Biochemist: The target is an anti-anti-sigma regulatory factor from Sphaerisporangium.

Target sequence: MTSMVVSSRFVVIGLRGHLGPSTYSALKERLAWALALMLPPRIIVDVSELASARTEGVTVLRNGTDHARAAGGLLLVCGNAAVLGSAEEGGPLDVRSTMGEAIREIALHGGDQGSGQPSG

Starting minibinder: MRRSYREFIKKLARFLKKEIEPLRRRSGKGDYFSKDDLRKIFRKALRRFPDYPDSVKKRIFAIFDWVSDGDISYKRLLRFLRKLSRMANQ

Structural biologist: The structures and outcomes here are computed predictions, plausible but unverified by measurement.

Biochemist: The first variant changes the binder's Arg59 to Met and Met87 to Val. Arg59, in helix 3, hydrogen-bonds to the target's His67 and rests on Ala70; Met87, in a loop, touches the target's Leu37. True or false: this costs some predicted binding.

Structural biologist: True, binding is predicted to drop. Met59 lies against the target's Leu39 and Ala71, and Val87 against Trp33 and Leu37. The hydrogen bond goes, as does the contact of the binder's Ile60 with the target's Ala36. Those losses may matter, but neither change can be blamed individually.

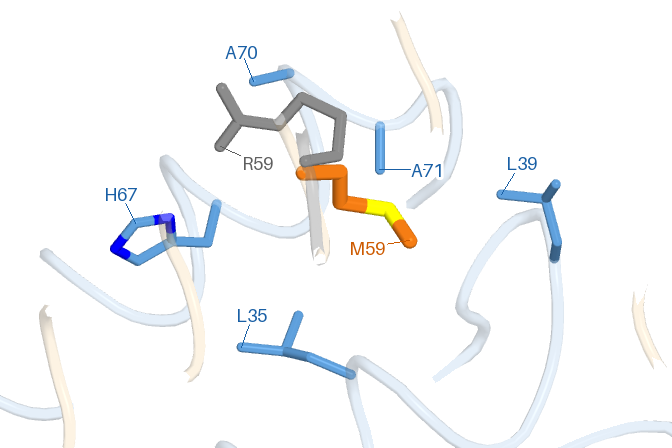
Arg59 to Met near the target's Leu39, His67, Ala70 and Ala71, with the old side chain gray, the new one orange and target residues blue. Dashes in these pictures mark polar contacts in a single prediction; a bond that most other predictions lack is treated as absent in the text.

Biochemist: Would Ala62 to Gln with Trp66 to Leu hurt how the binder sticks? In helix 3, Ala62 grazes the target's His67, while Trp66 nestles among its Lys28, Leu31, Leu35, Val60, Asn63, Gly64 and His67.

Structural biologist: Yes, it's predicted to hurt badly, and no reliable bound arrangement emerges. Leucine probably cannot fill the space of tryptophan's broad ring, though Gln62 may contribute too.

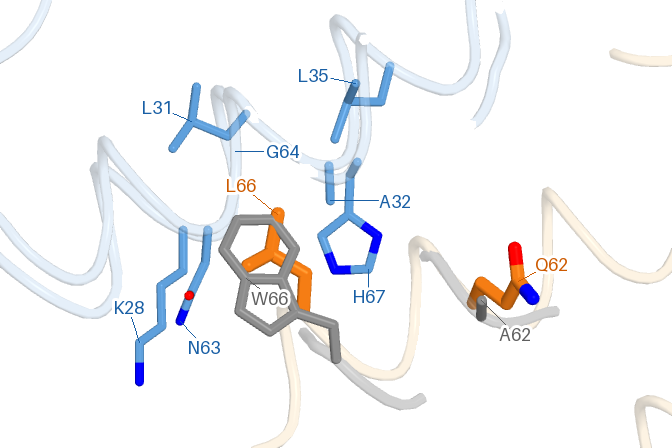
Trp66 to Leu and Ala62 to Gln, with the target's Lys28, Leu31, Leu35 and His67.

Biochemist: Ile63, also in helix 3, sits on the target's Ala32 and Leu35. Would Ile63 to Val strengthen the grip?

Structural biologist: No, predicted binding stays roughly where it was. Valine keeps both partners and touches the target's His67, although the binder's Arg59 loses its hydrogen bond and Arg79 its salt bridge to the target's Glu29. A slightly smaller branched hydrocarbon apparently suffices.

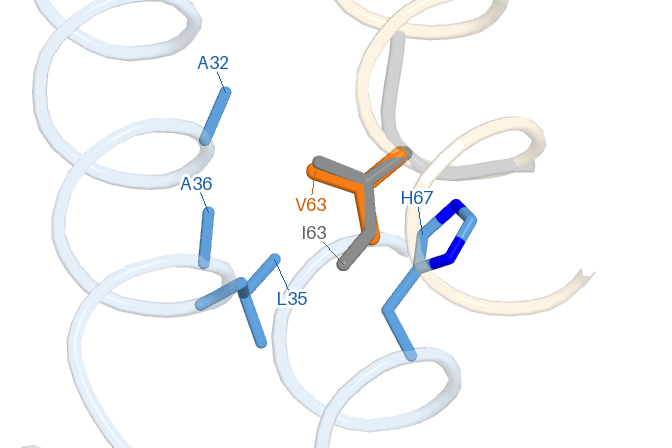
Ile63 to Val beside the target's Ala32, Leu35 and His67.

Biochemist: Would Phe33 to Ile count as affinity-maturing? This binder loop residue has no lasting contact with the target.

Structural biologist: No, computed affinity stays about flat. Isoleucine stays clear of the target too, which probably explains it. Elsewhere, the binder's Leu84 picks up the target's Leu37, while Arg59 and Asp69 lose their links to the target's His67 and Lys28.

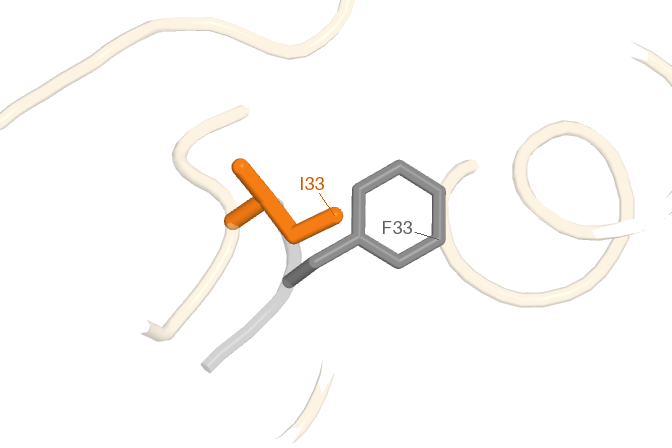
Phe33 to Ile, with no target residue close enough to draw.

Biochemist: Say what Val67 to Glu with Arg76 to Ser does to the interaction. Val67, in helix 3, touches the target's Lys28 and Ala32; Arg76, in helix 4, forms a salt bridge with its Glu29.

Structural biologist: It loosens the predicted interaction. Glu67 still touches Ala32 but puts a negative charge near Glu29, while Ser76 gives up the bridge. The binder's Phe80 also leaves Ala32. Both changes plausibly make the binder less welcoming to that target acid.

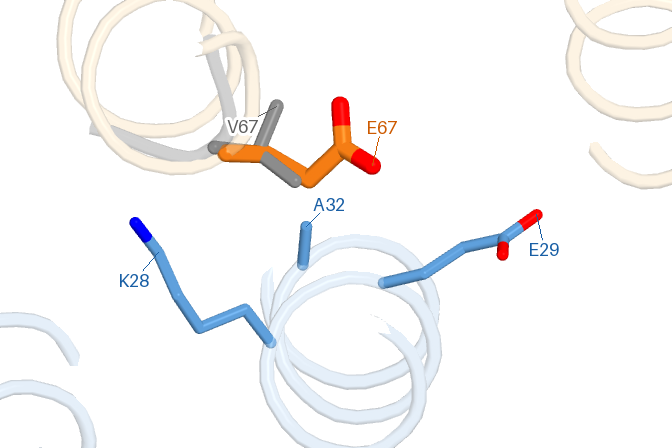
Val67 to Glu near the target's Lys28, Glu29 and Ala32.

Biochemist: True or false: Val67 to Ile with Met87 to Ile costs predicted binding. The parent sequence still has Val67 on the target's Lys28 and Ala32, and Met87 on its Leu37.

Structural biologist: False; binding should be retained. Ile67 keeps Ala32, though not Lys28, and Ile87 touches Trp33 and Leu37. The Arg59 hydrogen bond drops out. Both positions stay hydrophobic, which seems to suit these nonpolar contacts.

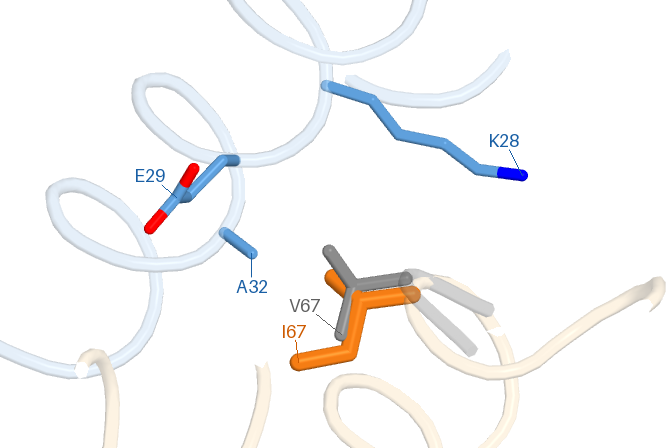
Val67 to Ile near the target's Lys28, Glu29 and Ala32.

Biochemist: Arg2, in the binder's opening loop, lies near the like-charged Arg42 of the target. Would Arg2 to Pro hurt?

Structural biologist: No, likely no real effect. Proline makes no persistent target contact, and Arg59 again loses its hydrogen bond. Any repulsion between the arginines is presumably minor, and the parent sequence is still the starting one.

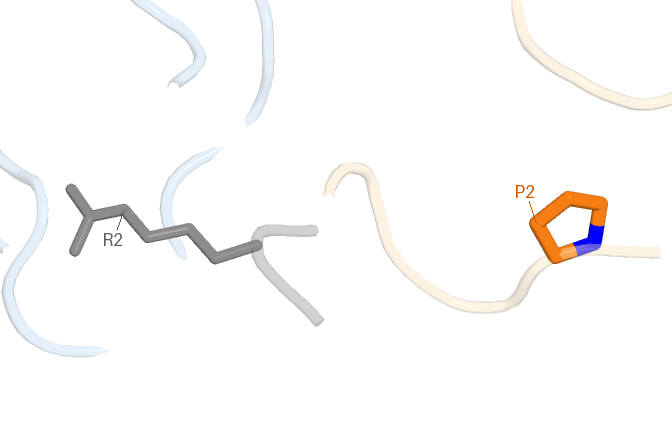
Arg2 to Pro, with the old binder laid onto the new pose and no target residue close enough to draw.

Biochemist: Would Trp66 to Ile alone strengthen the grip? That is the ring lodged between the target's Lys28, Leu35, His67 and their neighbors.

Structural biologist: No, the predicted grip weakens sharply, with no dependable placement on the target. This isolates position 66. Isoleucine is hydrophobic too, so the tryptophan's size and flat shape are probably what count.

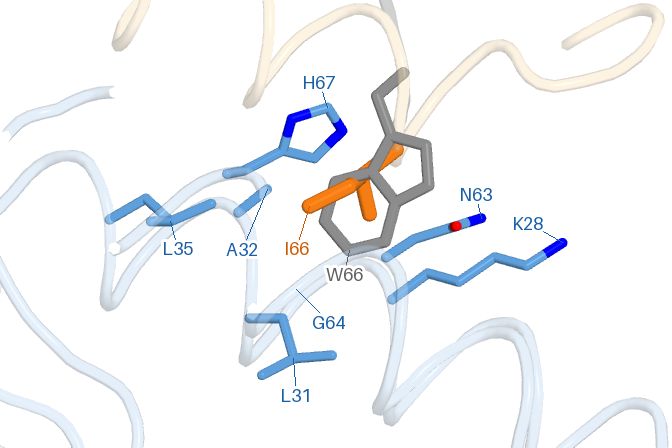
Trp66 to Ile among the target's Lys28, Leu31, Leu35 and His67.

Biochemist: Would Arg79 to Lys be affinity-maturing? From helix 4, Arg79 forms a salt bridge with the target's Glu29.

Structural biologist: No, modelled affinity is about level. Lysine holds no steady contact, and the binder's Trp66 loses touch with the target's Leu35. This bridge looks dispensable, perhaps because the binder's Arg76 also pairs with Glu29.

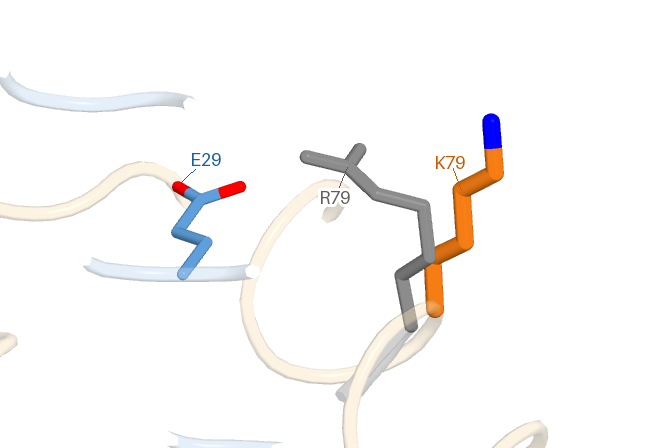
Arg79 to Lys near the target's Glu29.

Biochemist: Say what Arg2 to Pro does together with Val56 to Glu. Arg2 is near the target's Arg42, and Val56, in helix 3, leans on its Leu39.

Structural biologist: It tightens the predicted interaction, and both changes enter the parent sequence. Pro2 stays off the target, and Glu56 still leans on Leu39, presumably through its hydrocarbon stem. The Arg59 hydrogen bond fades, as do the contacts of Val67 and Asp69 with the target's Lys28. Since Pro2 alone is neutral, Glu56 or the combination is the likely cause, but the contacts don't explain the gain.

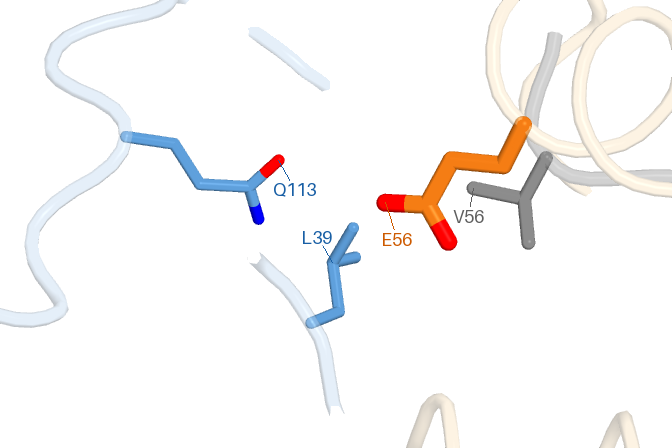
Val56 to Glu with the target's Leu39 and Gln113.

Biochemist: True or false: Arg76 to Gln with Leu84 to Tyr costs predicted binding. Both are in helix 4, with Arg76 bridging to the target's Glu29 and Leu84 now against its Trp33.

Structural biologist: True, the predicted loss is large. Tyr84 touches Trp33 and Ala36 and hydrogen-bonds to the target's Ala32 backbone, but Gln76 finds no regular partner, and the binder's Trp66 slips off Leu35. The missing salt bridge or tyrosine's bulk could be responsible.

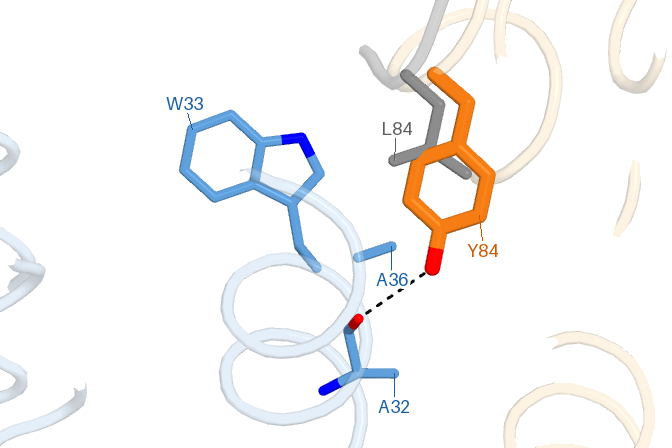
Leu84 to Tyr beside the target's Ala32, Trp33 and Ala36.

Biochemist: The binder's loop residue Asp69 now only brushes the target's Lys28. Would Asp69 to Glu hurt?

Structural biologist: Yes, it's predicted to hurt. The longer acid forms a salt bridge with Lys28, and Val67 regains that lysine, but Trp66 loses a contact with the target's Ala32. An exposed salt bridge often earns little in water, and this one may pull the tryptophan from its best seat.

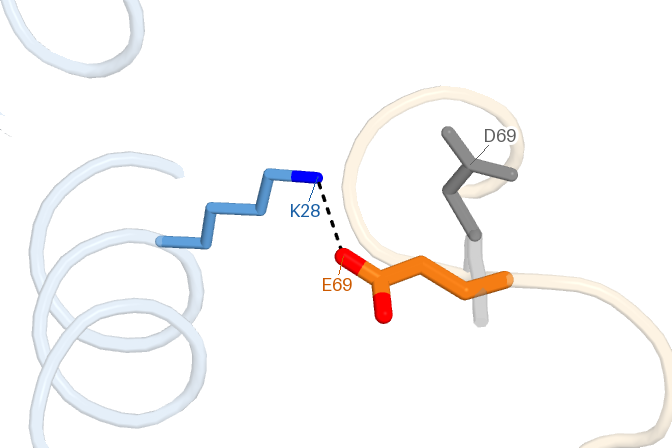
Asp69 to Glu near the target's Lys28.

Biochemist: Would Val67 to Asp strengthen the grip? The valine currently lies against the target's Glu29 and Ala32.

Structural biologist: No, the computed grip is far weaker, and the binder finds no convincing position. Aspartate would probably face repulsion from Glu29 and be costly to strip of water against Ala32.

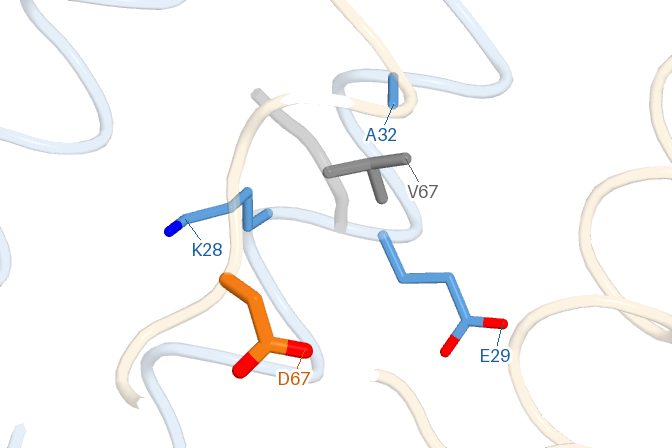
Val67 to Asp laid onto the earlier design's pose, with the target's Lys28, Glu29 and Ala32.

Biochemist: Would Arg59 to His be affinity-maturing? In this parent sequence, Arg59 rests on the target's Ala71.

Structural biologist: Yes, it matures predicted affinity, and His59 is carried forward. It hydrogen-bonds to the backbone of the target's Leu35 and fits against Leu35, Leu39, Pro41 and Ala71. The binder's Arg6 gains contact with Leu37, Ile63 with Ala36, and Trp66 a backbone hydrogen bond to Lys28, while Val67 leaves Glu29. A compact ring that both fills this nonpolar nook and bonds to backbone seems to suit it; methionine cannot offer that combination.

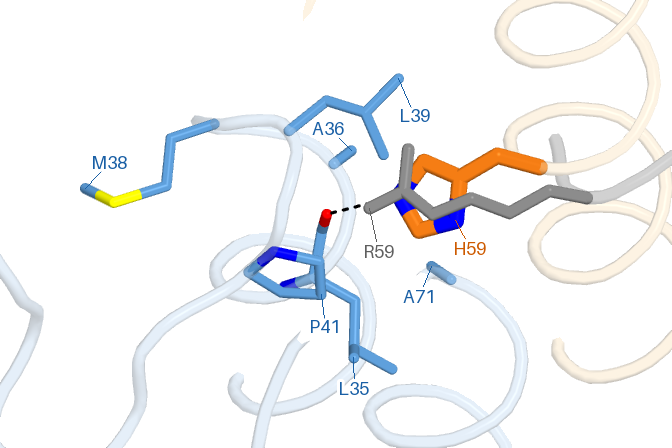
Arg59 to His among the target's Leu35, Leu39, Pro41 and Ala71.

Biochemist: Say what Met1 to Pro with Val67 to Asp does. The binder's Met1 has no regular target contact, and Val67 now just skims the target's Lys28 and Ala32.

Structural biologist: It greatly loosens the modelled interaction. Pro1 remains free, and Asp67 sits on Ala32. The binder's Arg6 loses both its contact and a backbone hydrogen bond with the target's Leu37, and His59 leaves Pro41. Given its earlier showing, I suspect the aspartate.

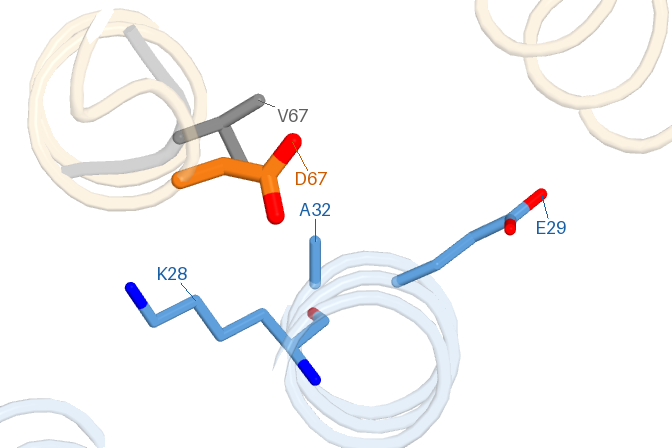
Val67 to Asp beside the target's Lys28, Glu29 and Ala32.

Biochemist: True or false: Val67 to Asp alone costs this parent sequence predicted binding, with the valine so lightly touching the target's Lys28 and Ala32.

Structural biologist: True, much predicted binding is lost, so Pro1 isn't needed for the damage. Asp67 keeps no stable target contact. Arg6 and His59 come off the target's Leu37 and Pro41, and Trp66 loses its backbone hydrogen bond. Even a lightly touching position can apparently unsettle the interface when given an unsuitable charge.

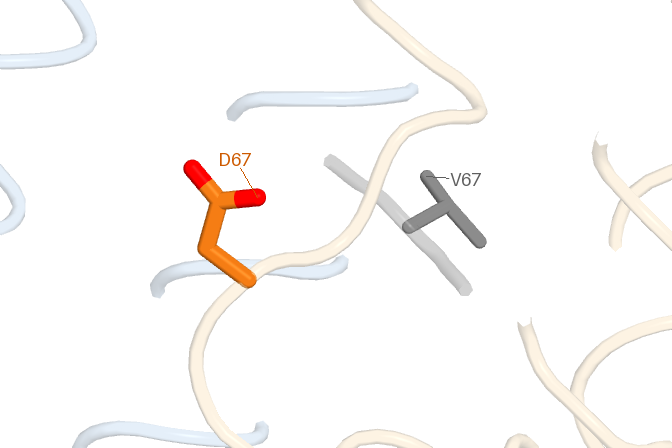
Val67 to Asp, with the old binder laid onto the new pose and no target residue close enough to draw.

Biochemist: Would Val67 to Asp with Asp69 to Glu hurt? Both old residues graze the target's Lys28, and Val67 also its Ala32.

Structural biologist: Yes, it's predicted to hurt a great deal. Glu69 bridges to Lys28, while Asp67 only skirts Lys28, Glu29 and Ala32. In helix 1, Tyr5 loses its packing against the target's Ala36, and Arg6 its hold on Leu37. The bridge evidently cannot offset an acid at 67.

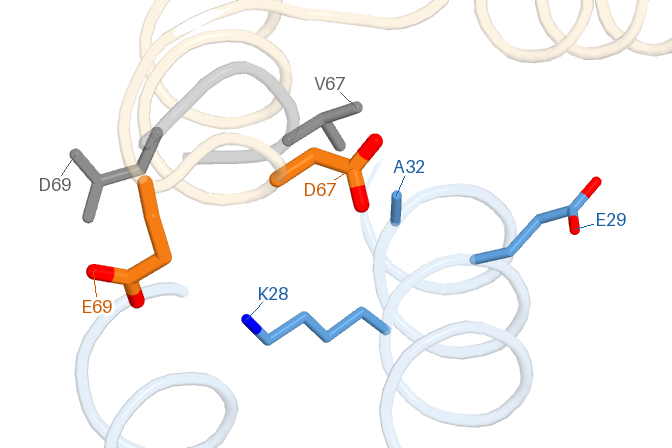
Val67 to Asp and Asp69 to Glu near the target's Lys28, Glu29 and Ala32.

Biochemist: Would Asp69 to Glu alone strengthen the grip with His59 present? Asp69 still has only a glancing contact with the target's Lys28.

Structural biologist: No, the predicted grip weakens greatly. The salt bridge forms again, but Arg6 lets go of the target's Leu37, and Arg76 no longer lies snugly against Glu29. Reaching the lysine may shift the binder at the expense of better contacts.

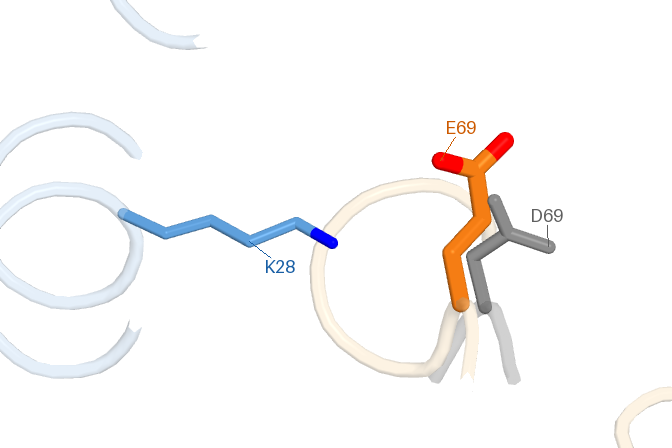
Asp69 to Glu beside the target's Lys28.

Biochemist: Which design comes out best overall?

Structural biologist: The one combining Arg2 to Pro, Val56 to Glu and Arg59 to His, with far better predicted binding than the start and a confidently modelled interface.

Final sequence: MPRSYREFIKKLARFLKKEIEPLRRRSGKGDYFSKDDLRKIFRKALRRFPDYPDSEKKHIFAIFDWVSDGDISYKRLLRFLRKLSRMANQ

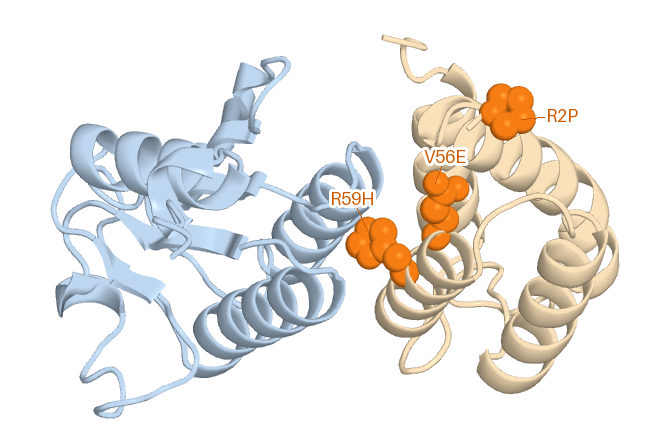
The final complex, with the target pale blue, the binder pale orange and side chains that differ from the start as orange spheres.

Biochemist: What does this target want from a binder?

Structural biologist: The predictions favor a largely hydrophobic face along the target's helix from Lys28 to Leu37. Binder helix 3 carries it, with a large aromatic Trp66, a branched hydrocarbon at 63, and His59 bonding to the target's Leu35 backbone. Glu56 beside the target's Leu39 is favored, at least alongside Pro2.

On one flank, the binder's Tyr5 and Arg6 hydrogen-bond to the backbone of the target's Ala36 and Leu37. On the other, Phe80, Leu84 and Met87 cover the target's Ala32, Trp33 and Leu37. Arg76, paired with the target's Glu29, looks worth keeping, though it is never changed alone; Arg79 tolerates lysine.

The predictions favor valine or isoleucine at binder position 67. They disfavor an acid there, a smaller aliphatic residue at 66, and lengthening Asp69 to glutamate, even though that makes a salt bridge.